Target, a non-specific serine/threonine protein kinase from Asteraceae (possibly one domain of it): MVSSTSNSHIISLCTFLVCCYCYSCSAKDTITRGEFINDGDNYLESPGKKFRMGFFPHGNTTELRRYVGIWYTMDPKTIVWVGNRDKPVLDYTGVITVAEDGNFKVLNKDASVYFSTTTGNIAHYYINRRKFLYK

Starting design, a 63-residue minibinder: MIYTLRLSFEPLKHGQRITVQLSNGFRIVILKDDDDDDDDDEVFVFYYDPNGKLIEEYYVRIR

Co-folded model of the target and the binder:
């Protein structure tokens, strides 16, 4: 067996690149207490990579409005759910988290609540049977 | 204690069920109807407590 050190380095580099690539391709479908998803290009992704949950813009380009919602991975313009529909985050400081009470929340840097699942209140506090309005 | 949020998906015969499952037992269930594949899909949203009691429901039309 006549192998040079060069071949060993090449193999190690290729293995490293493949591992990094494969590892970075997996988005999580779960967050736990103390974790959060920041606004930006971050998201949760369902098994099979069908849906993503994260922040998206809506409205005209003269106002910054950030919403948390769920969309198709392969068709991000098709929003199927919006959490903070009536209270957009007006900057890029929003986070998706699970609070100490076990509820799903959308907060900003000041810990102001823009959406929360709570026992019997906030999700239907804005009881809106209105259509999600898109242009 | 550890609280979690899990996003999951299940295909249905005429659409999809998307679930945001909280480990405290609450869940948001989203039913997207892909029947007929027309330009006006509907999404129904259901919010359940840990005992399966429906707390709230609403629908939206996509585009």
């Amino acid at each position: 067996m006549v192998s040079s050190t060069s071949n060993s380095h090449i193999i190690s580099l290729c293995t490293f690149l493949v591992c990094c690539y494969c590892y970075s391709c997996s988005a999580k479908d779960t967050i736990t207490r103390g974790e959060f998803i920041n606004d930006g290009d971050n998201y949760l992704e369902s098994p099979g990579k069908k849906f993503r949950m994260g922040f998206f813009p809506h409205g005209n380009t003269t106002e910054l409005r950030r919403y948390v919602g769920i969309w198709y991975t392969m068709d991000p313009k098709t929003i199927v759910w919006v959490g903070n529909r009536d209270k957009p985050v007006l900057d890029y400081t929003g986070v998706i988290t699970v609070a100490e009470d076990g509820n799903f929340k959308v907060l900003n840097k000041d810990a102001s609540v823009y959406f929360s699942t709570t026992t019997g209140n906030i999700a239907h506090y804005y009881i809106n049977r209105r259509k999600f309005l898109y242009k | 204690m550890i609280y979690t949020l899990r996003l999951s998906f299940e295909p249905l015969k005429h659409g999809q069920r998307i679930t945001v499952q909280l480990s405290n037992g609450f869940r948001i269930v989203i039913l997207k109807d892909d029947d007929d594949d027309d330009d006006d899909d509907e999404v129904f949203v259901f919010y359940y407590d840990p005992n399966g009691k429906l707390i709230e429901e609403y629908y939206v039309r996509i585009r």

The site spans target strands bearing hydrophobic residues such as Ile31, Phe51, Val80, Trp81 and Phe104, and loops bearing charged ones such as Asp29, Lys50 and Arg129. Every structure and binding outcome here comes from computation rather than experiment. Each trial mutates the baseline, the best design so far. Below, residues belong to the binder unless identified as the target's.

Q: Would the Arg6His, Asp34Glu, Val43Ile and Glu56Asp variant be a stronger or weaker candidate for binding?

A: Far weaker, the prediction suggests. In the starting design, Arg6 forms a salt bridge with target Asp29, Val43 rests on target Val80, and Asp34 and Glu56 only graze the surface. The variant cannot be placed reliably, so the cause is unclear.

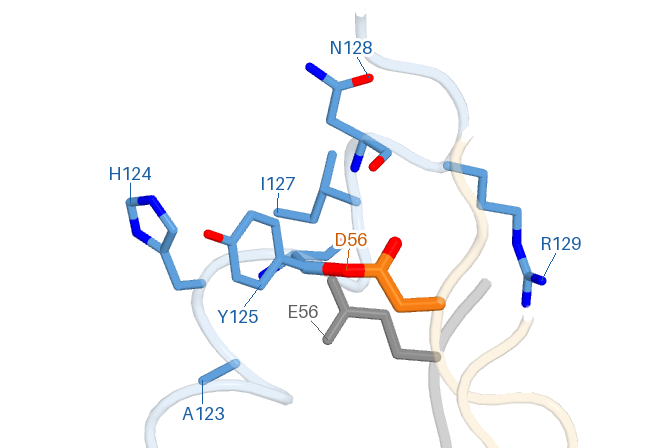
Glu56Asp, with the old side chain gray, the new one orange, and target residues, including Ala123 and Tyr125, blue. These views use one predicted model apiece and draw its polar contacts as dashes; the description keeps to bonds found in a majority of the models.

Q: Do Tyr47Phe and Tyr58Phe compromise or aid recognition of the target?

A: Predicted recognition is severely compromised, and no dependable binding arrangement emerges. Both mutations remove a hydroxyl. Tyr58 originally hydrogen-bonds to target Arg85, while Tyr47 brushes target Thr117. Losing that bond may matter, but neither mutation is tested alone.

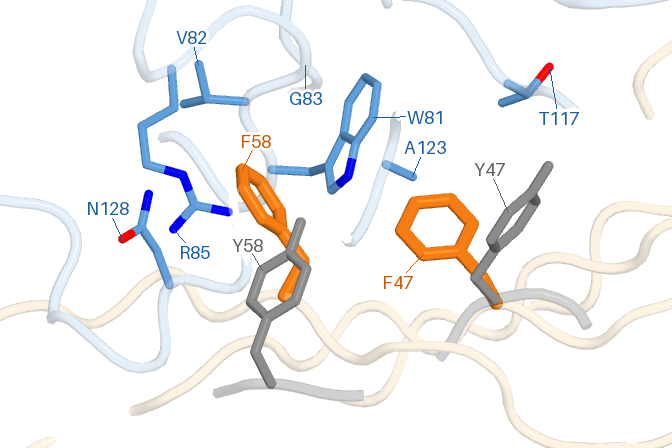
Tyr47Phe and Tyr58Phe, overlaid on the earlier pose, near target Trp81, Arg85 and Thr117.

Q: Is binding lost or gained with Phe26Gln and Glu56Asp?

A: A large gain is predicted. Phe26 scarcely reaches target Thr119, whereas Gln26 hydrogen-bonds to target Asn103, Thr117 and the backbone of Thr118. An amide plausibly suits this polar patch better than a phenyl ring. Position 56 stays in slight contact, though its contribution cannot be excluded. Both mutations enter the baseline.

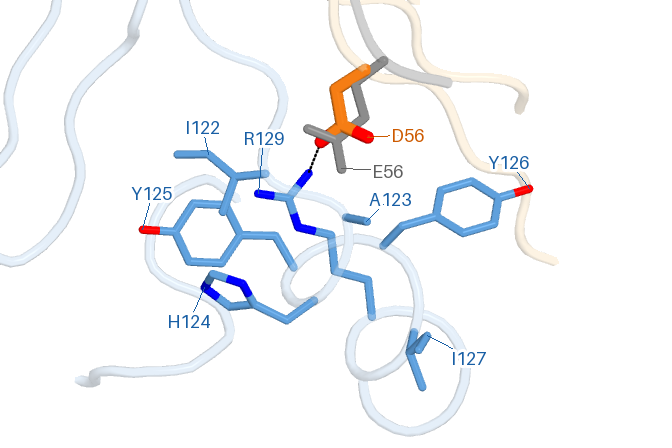
Glu56Asp beside target Ile122, Ala123, Tyr125 and Tyr126.

Q: Following Gln16Asp and Lys32Ile, how does the binder compare with the baseline?

A: It is predicted to bind better. Both old residues hydrogen-bond to target Tyr72. Asp16 instead forms a salt bridge with target Lys50, and Ile32 lies against target Phe51, Tyr72 and Val80. Complementary charge and added hydrophobic contact may outweigh the losses, which include Arg6's salt bridge. Both mutations are carried forward.

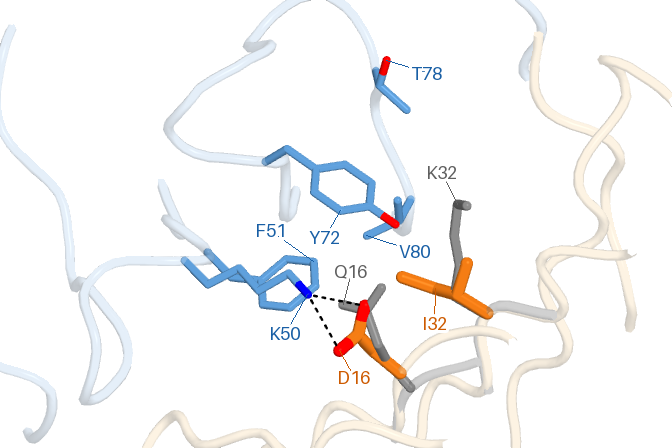
Gln16Asp and Lys32Ile with target Lys50, Phe51, Tyr72 and Val80.

Q: After Leu5Ile, Gln26Met, Val43Ile and Tyr59Gln, does the binder bind more or less avidly?

A: Less avidly, as modelled, so the baseline stands. Ile5 and Ile43 retain their predecessors' partners, and Gln59 merely skims target Arg129. Met26 touches target Thr117 but lacks glutamine's hydrogen bonds to target Asn103 and Thr117, which may account for part of the decline.

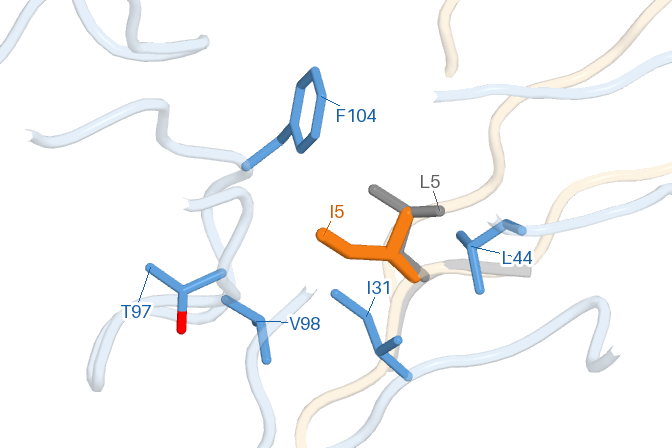
Leu5Ile among target Ile31, Val98 and Phe104.

Q: Would Asp56Ser and Glu57Ser make a stronger or weaker candidate?

A: Neither; predicted binding is about equivalent, and the baseline stays. Position 56 gives up its contact with target His124, while position 57 has no stable partner either way. These acidic side chains seem to contribute little at this stage.

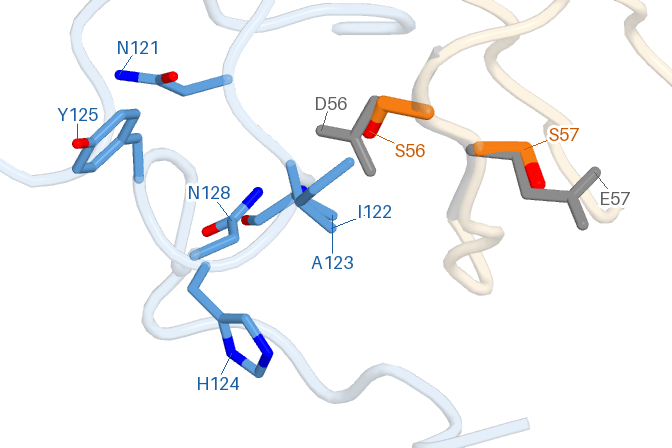
Asp56Ser and Glu57Ser near target His124 and Asn128.

Q: Do Leu22Ala and Asp56Gly compromise or aid recognition?

A: Computed recognition suffers greatly. Leu22 nestles against target Asn103, Phe104 and Thr117, but the shorter Ala22 only grazes target Gly102. Gly56 loses the contact with target His124, and Val20 parts from target Met53. Lost packing at position 22 is a likely cause, although glycine could also loosen its strand.

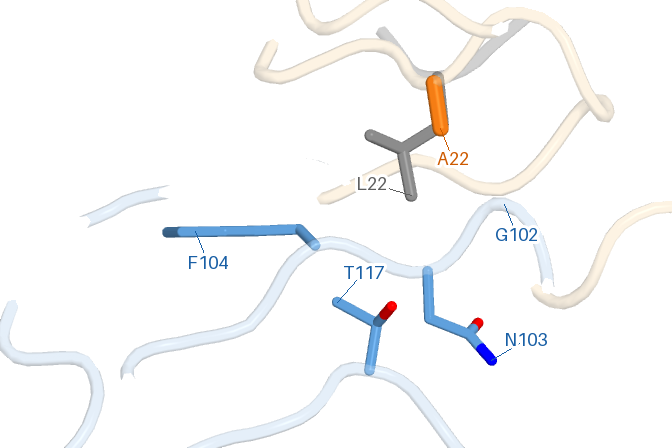
Leu22Ala facing target Gly102, Asn103, Phe104 and Thr117.

Q: Is binding lost or gained with Leu5Tyr, Ile28Glu, Tyr47Thr and Ile55Leu?

A: Predicted binding declines steeply, leaving no trustworthy placement. In the baseline, Leu5 and Ile28 both meet target Phe104, Tyr47 hydrogen-bonds to target Trp81, and Ile55 has no regular partner. A bulky ring at position 5 or a buried charge at 28 could disrupt the hydrophobic center.

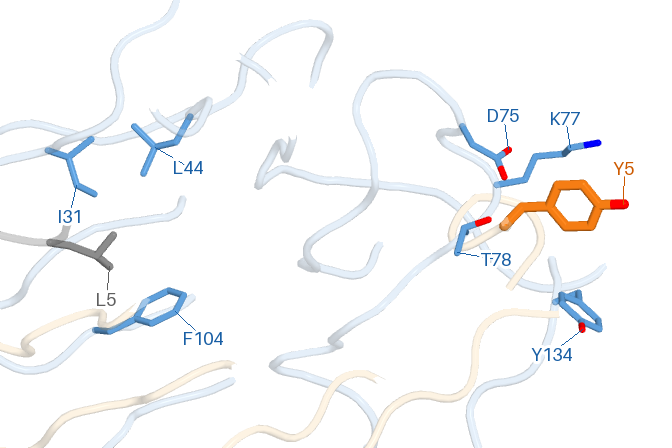
Leu5Tyr, overlaid on the earlier pose, with target Ile31, Leu44 and Phe104.

Q: Following Ile2Ala, Leu7Ile, Ile30Pro and Ile55Phe, how does binding compare with the baseline?

A: It is predicted to be much worse, and the variant's position is uncertain. Beforehand, Ile2 touches target Thr32, Leu7 pairs its backbone with target Asp29, and Ile30 leans on target Trp81. Proline lacks a backbone amide hydrogen and fits strands poorly, making it a plausible but unproven cause.

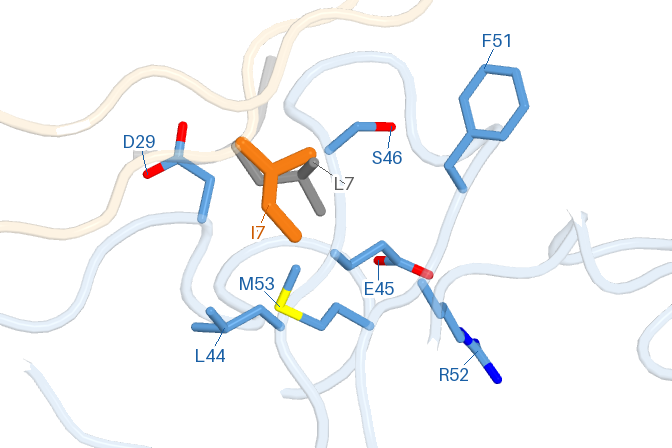
Leu7Ile near target Asp29, Leu44 and Arg52.

Q: After Tyr3His, Arg6Thr, Asp56Met and Arg63Ala, is binding more or less avid?

A: Apparently neither; computed binding looks unchanged, and the mutations are not kept. His3 preserves the backbone bond to target Arg33, and Thr6 the hydrogen bond to target Thr30. Met56 trades target His124 for Tyr126, and Ala63 trades target Tyr134 for Lys135. Retaining or replacing contacts may explain the tolerance.

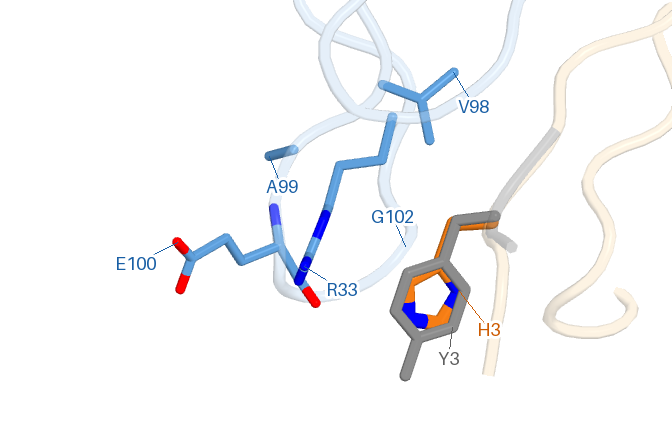
Tyr3His beside target Arg33, Glu100 and Gly102.

Q: Would Phe9Ala, Ile18Val, Val60Gln and Arg61Lys make a stronger or weaker candidate?

A: Stronger, by prediction, and all four join the baseline. The smaller Ala9 and Val18 still reach target Phe51, while position 61 remains marginal. Unlike the disengaged Val60, Gln60 hydrogen-bonds to the backbone of target Val80 and touches target Leu133. Asp56 also gains a salt bridge with target Lys131. These added contacts may help, though no mutation is isolated.

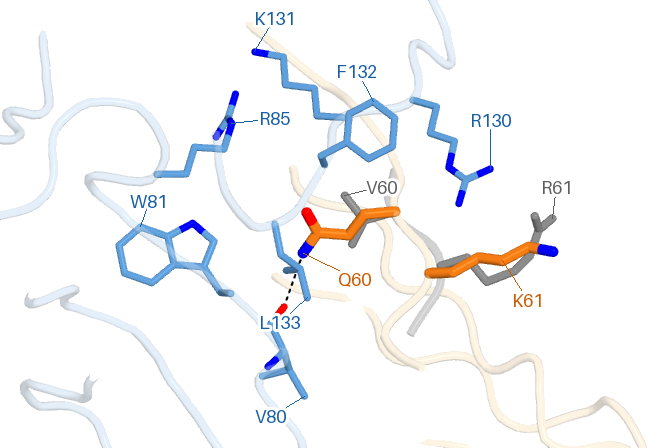
Val60Gln and Arg61Lys with target Val80, Arg130 and Leu133.

Q: Do Arg6Lys, Ile28Asn, Ile62Leu and Arg63Lys compromise or aid recognition?

A: Modelled recognition is compromised. Lys6 lacks the salt bridge to target Asp29 that Arg6 makes in this baseline. Polar Asn28 hardly reaches target Trp81, Phe104 and Thr117, which isoleucine covers. These losses probably outweigh Leu62's added contact with target Thr78 and any relief from removing Arg63 near positively charged target Lys77.

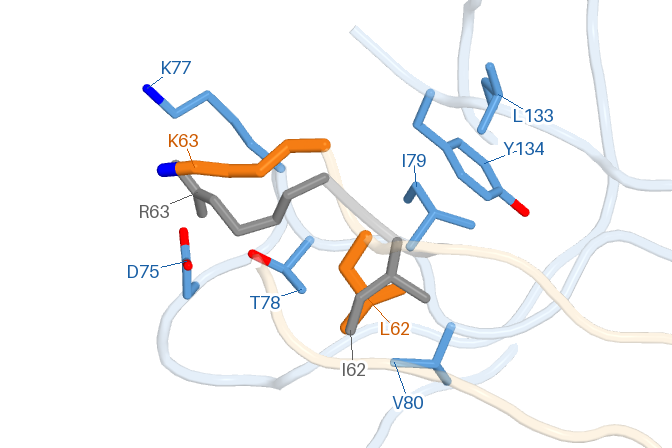
Ile62Leu and Arg63Lys near target Lys77, Thr78, Val80 and Tyr134.

Q: Is binding lost or gained with Met1Glu and Glu57Ser?

A: Neither; it is predicted to be roughly preserved. Met1 only brushes target Arg33, and Glu57 the target loop around Asn128; their replacements engage even less. Some contacts disappear elsewhere, including Asp56's bridge to target Lys131, without evident cost. The baseline is unchanged.

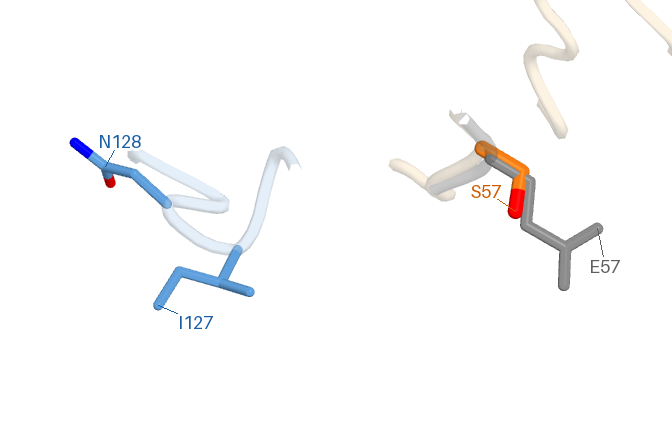
Glu57Ser beside target Ile127 and Asn128.

Q: Following Leu7His and Tyr58His, how does the binder compare with the baseline?

A: It is expected to bind far worse. His7 loses leucine's backbone bond to target Asp29 and its packing around target Leu44 and Met53. His58 exchanges target Arg129 and Lys131 for Arg85. The binder shifts, and Tyr3's backbone bond to target Arg33 breaks, suggesting that pairing along the binder's first strand is disrupted.

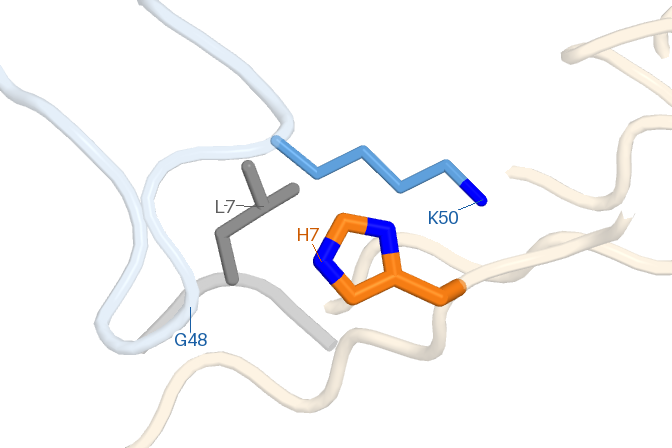
Leu7His, with the old binder overlaid on the new pose, near target Gly48 and Lys50.

Q: After Val43Trp and Lys61Gln, does the binder bind more or less avidly?

A: Less avidly, the prediction indicates. Trp43 keeps target Val80 and adds Thr78, while position 61 stays peripheral. However, Asp56 and Tyr58 lose target Lys131, and Tyr59 loses its backbone bond to target Arg129. The bulky indole may disturb the fit against that loop.

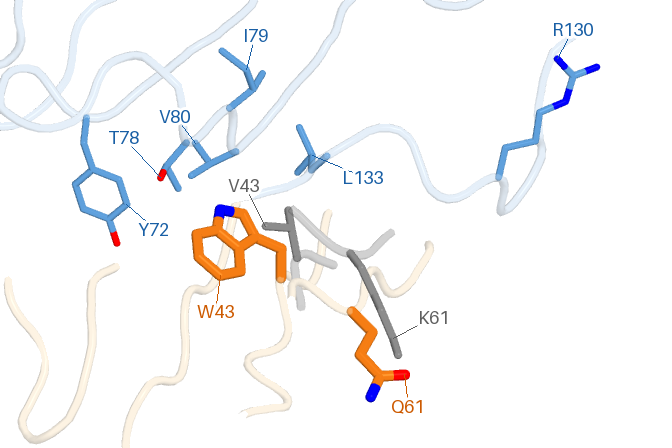
Val43Trp and Lys61Gln with target Thr78, Val80 and Leu133.

Q: Would Leu54Gly and Asp56Met make a stronger or weaker candidate?

A: Weaker, as computed. Position 54 has no lasting contact either way, but Met56 forfeits aspartate's salt bridges with target Arg129 and Lys131, and Tyr58 loses the same partners. Asp56Met is tolerated in an earlier combination, perhaps because that baseline lacks these bridges. Added flexibility from Gly54 could also contribute.

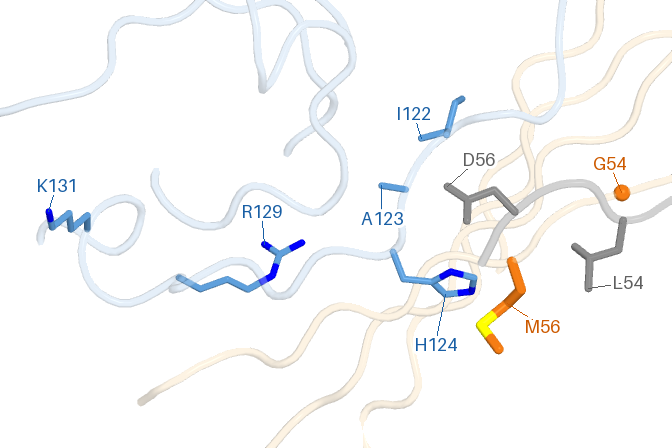
Leu54Gly and Asp56Met with target His124, Arg129 and Lys131.

Q: Do Gln26Ser and Tyr58Asp compromise or aid recognition?

A: Predicted recognition is essentially unaffected, and the baseline holds. Ser26 loses the hydrogen bond to target Asn103. Asp58 replaces packing against target Arg129 and Lys131 with a salt bridge to target Arg85, which may offset the losses.

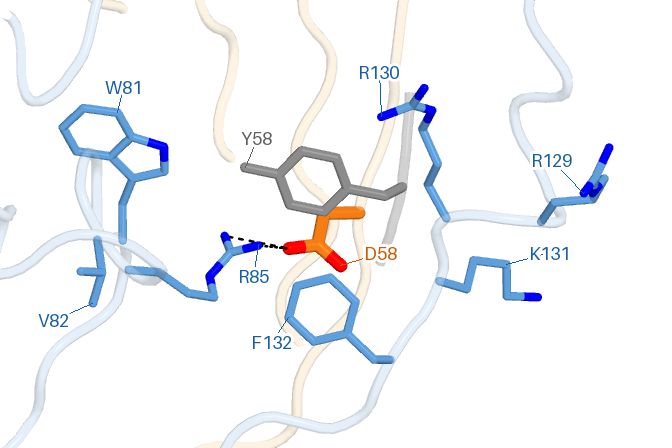
Tyr58Asp among target Arg85, Arg129 and Lys131.

Q: Is binding lost or gained with Ala9Lys and Tyr59Trp?

A: Predicted binding declines. Lys9 gives up alanine's contact with target Phe51 and only skims target Pro47. Trp59 keeps the backbone bonds to target Arg129 and Lys131 and adds a hydrogen bond to target Asn128. Packing lost at position 9, Leu5, Leu7 and Ile62 may outweigh that addition.

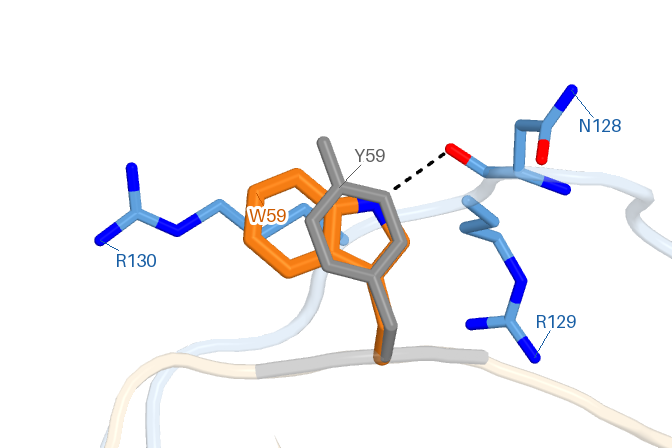
Tyr59Trp against target Asn128, Arg129 and Arg130.

The best design overall is predicted to bind far better than the start. It carries Phe9Ala, Gln16Asp, Ile18Val, Phe26Gln, Lys32Ile, Glu56Asp, Val60Gln and Arg61Lys.

Final design: MIYTLRLSAEPLKHGDRVTVQLSNGQRIVILIDDDDDDDDDEVFVFYYDPNGKLIDEYYQKIR

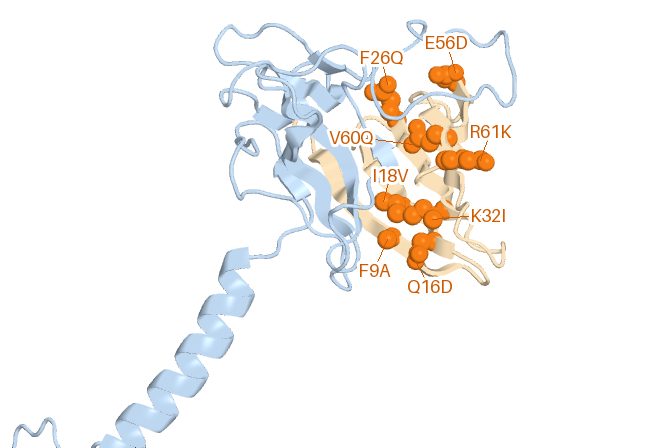
The final complex, with the target pale blue, the binder pale orange, and side chains that differ from the start as orange spheres.

Q: What does this target want from a binder?

A: The predictions favor a sheet secured by backbone pairing: Tyr3, Leu5 and Leu7 with target Arg33, Ile31 and Asp29, and Tyr59 with target Arg129 and Lys131. They favor aliphatic side chains at positions 5, 7, 18, 20, 22, 28, 30, 32, 43 and 45, covering the hydrophobic surface around target Phe51, Val80, Trp81 and Phe104. Alanine appears sufficient at 9.

Around that center, the favored designs match polar partners. Asp16 faces target Lys50, Asp56 faces target Arg129 and Lys131, and Arg6 faces target Asp29. Gln26, Tyr47 and Gln60 hydrogen-bond to target Asn103, Trp81 and the Val80 backbone, respectively. Positions 1, 3 and 57 appear more forgiving.

Because the mutations come in groups, the cautions are inferences. The predictions favor avoiding polar or charged residues at 7 and 28, a shortened side chain at 22, proline within a strand, and a bulky ring at 43.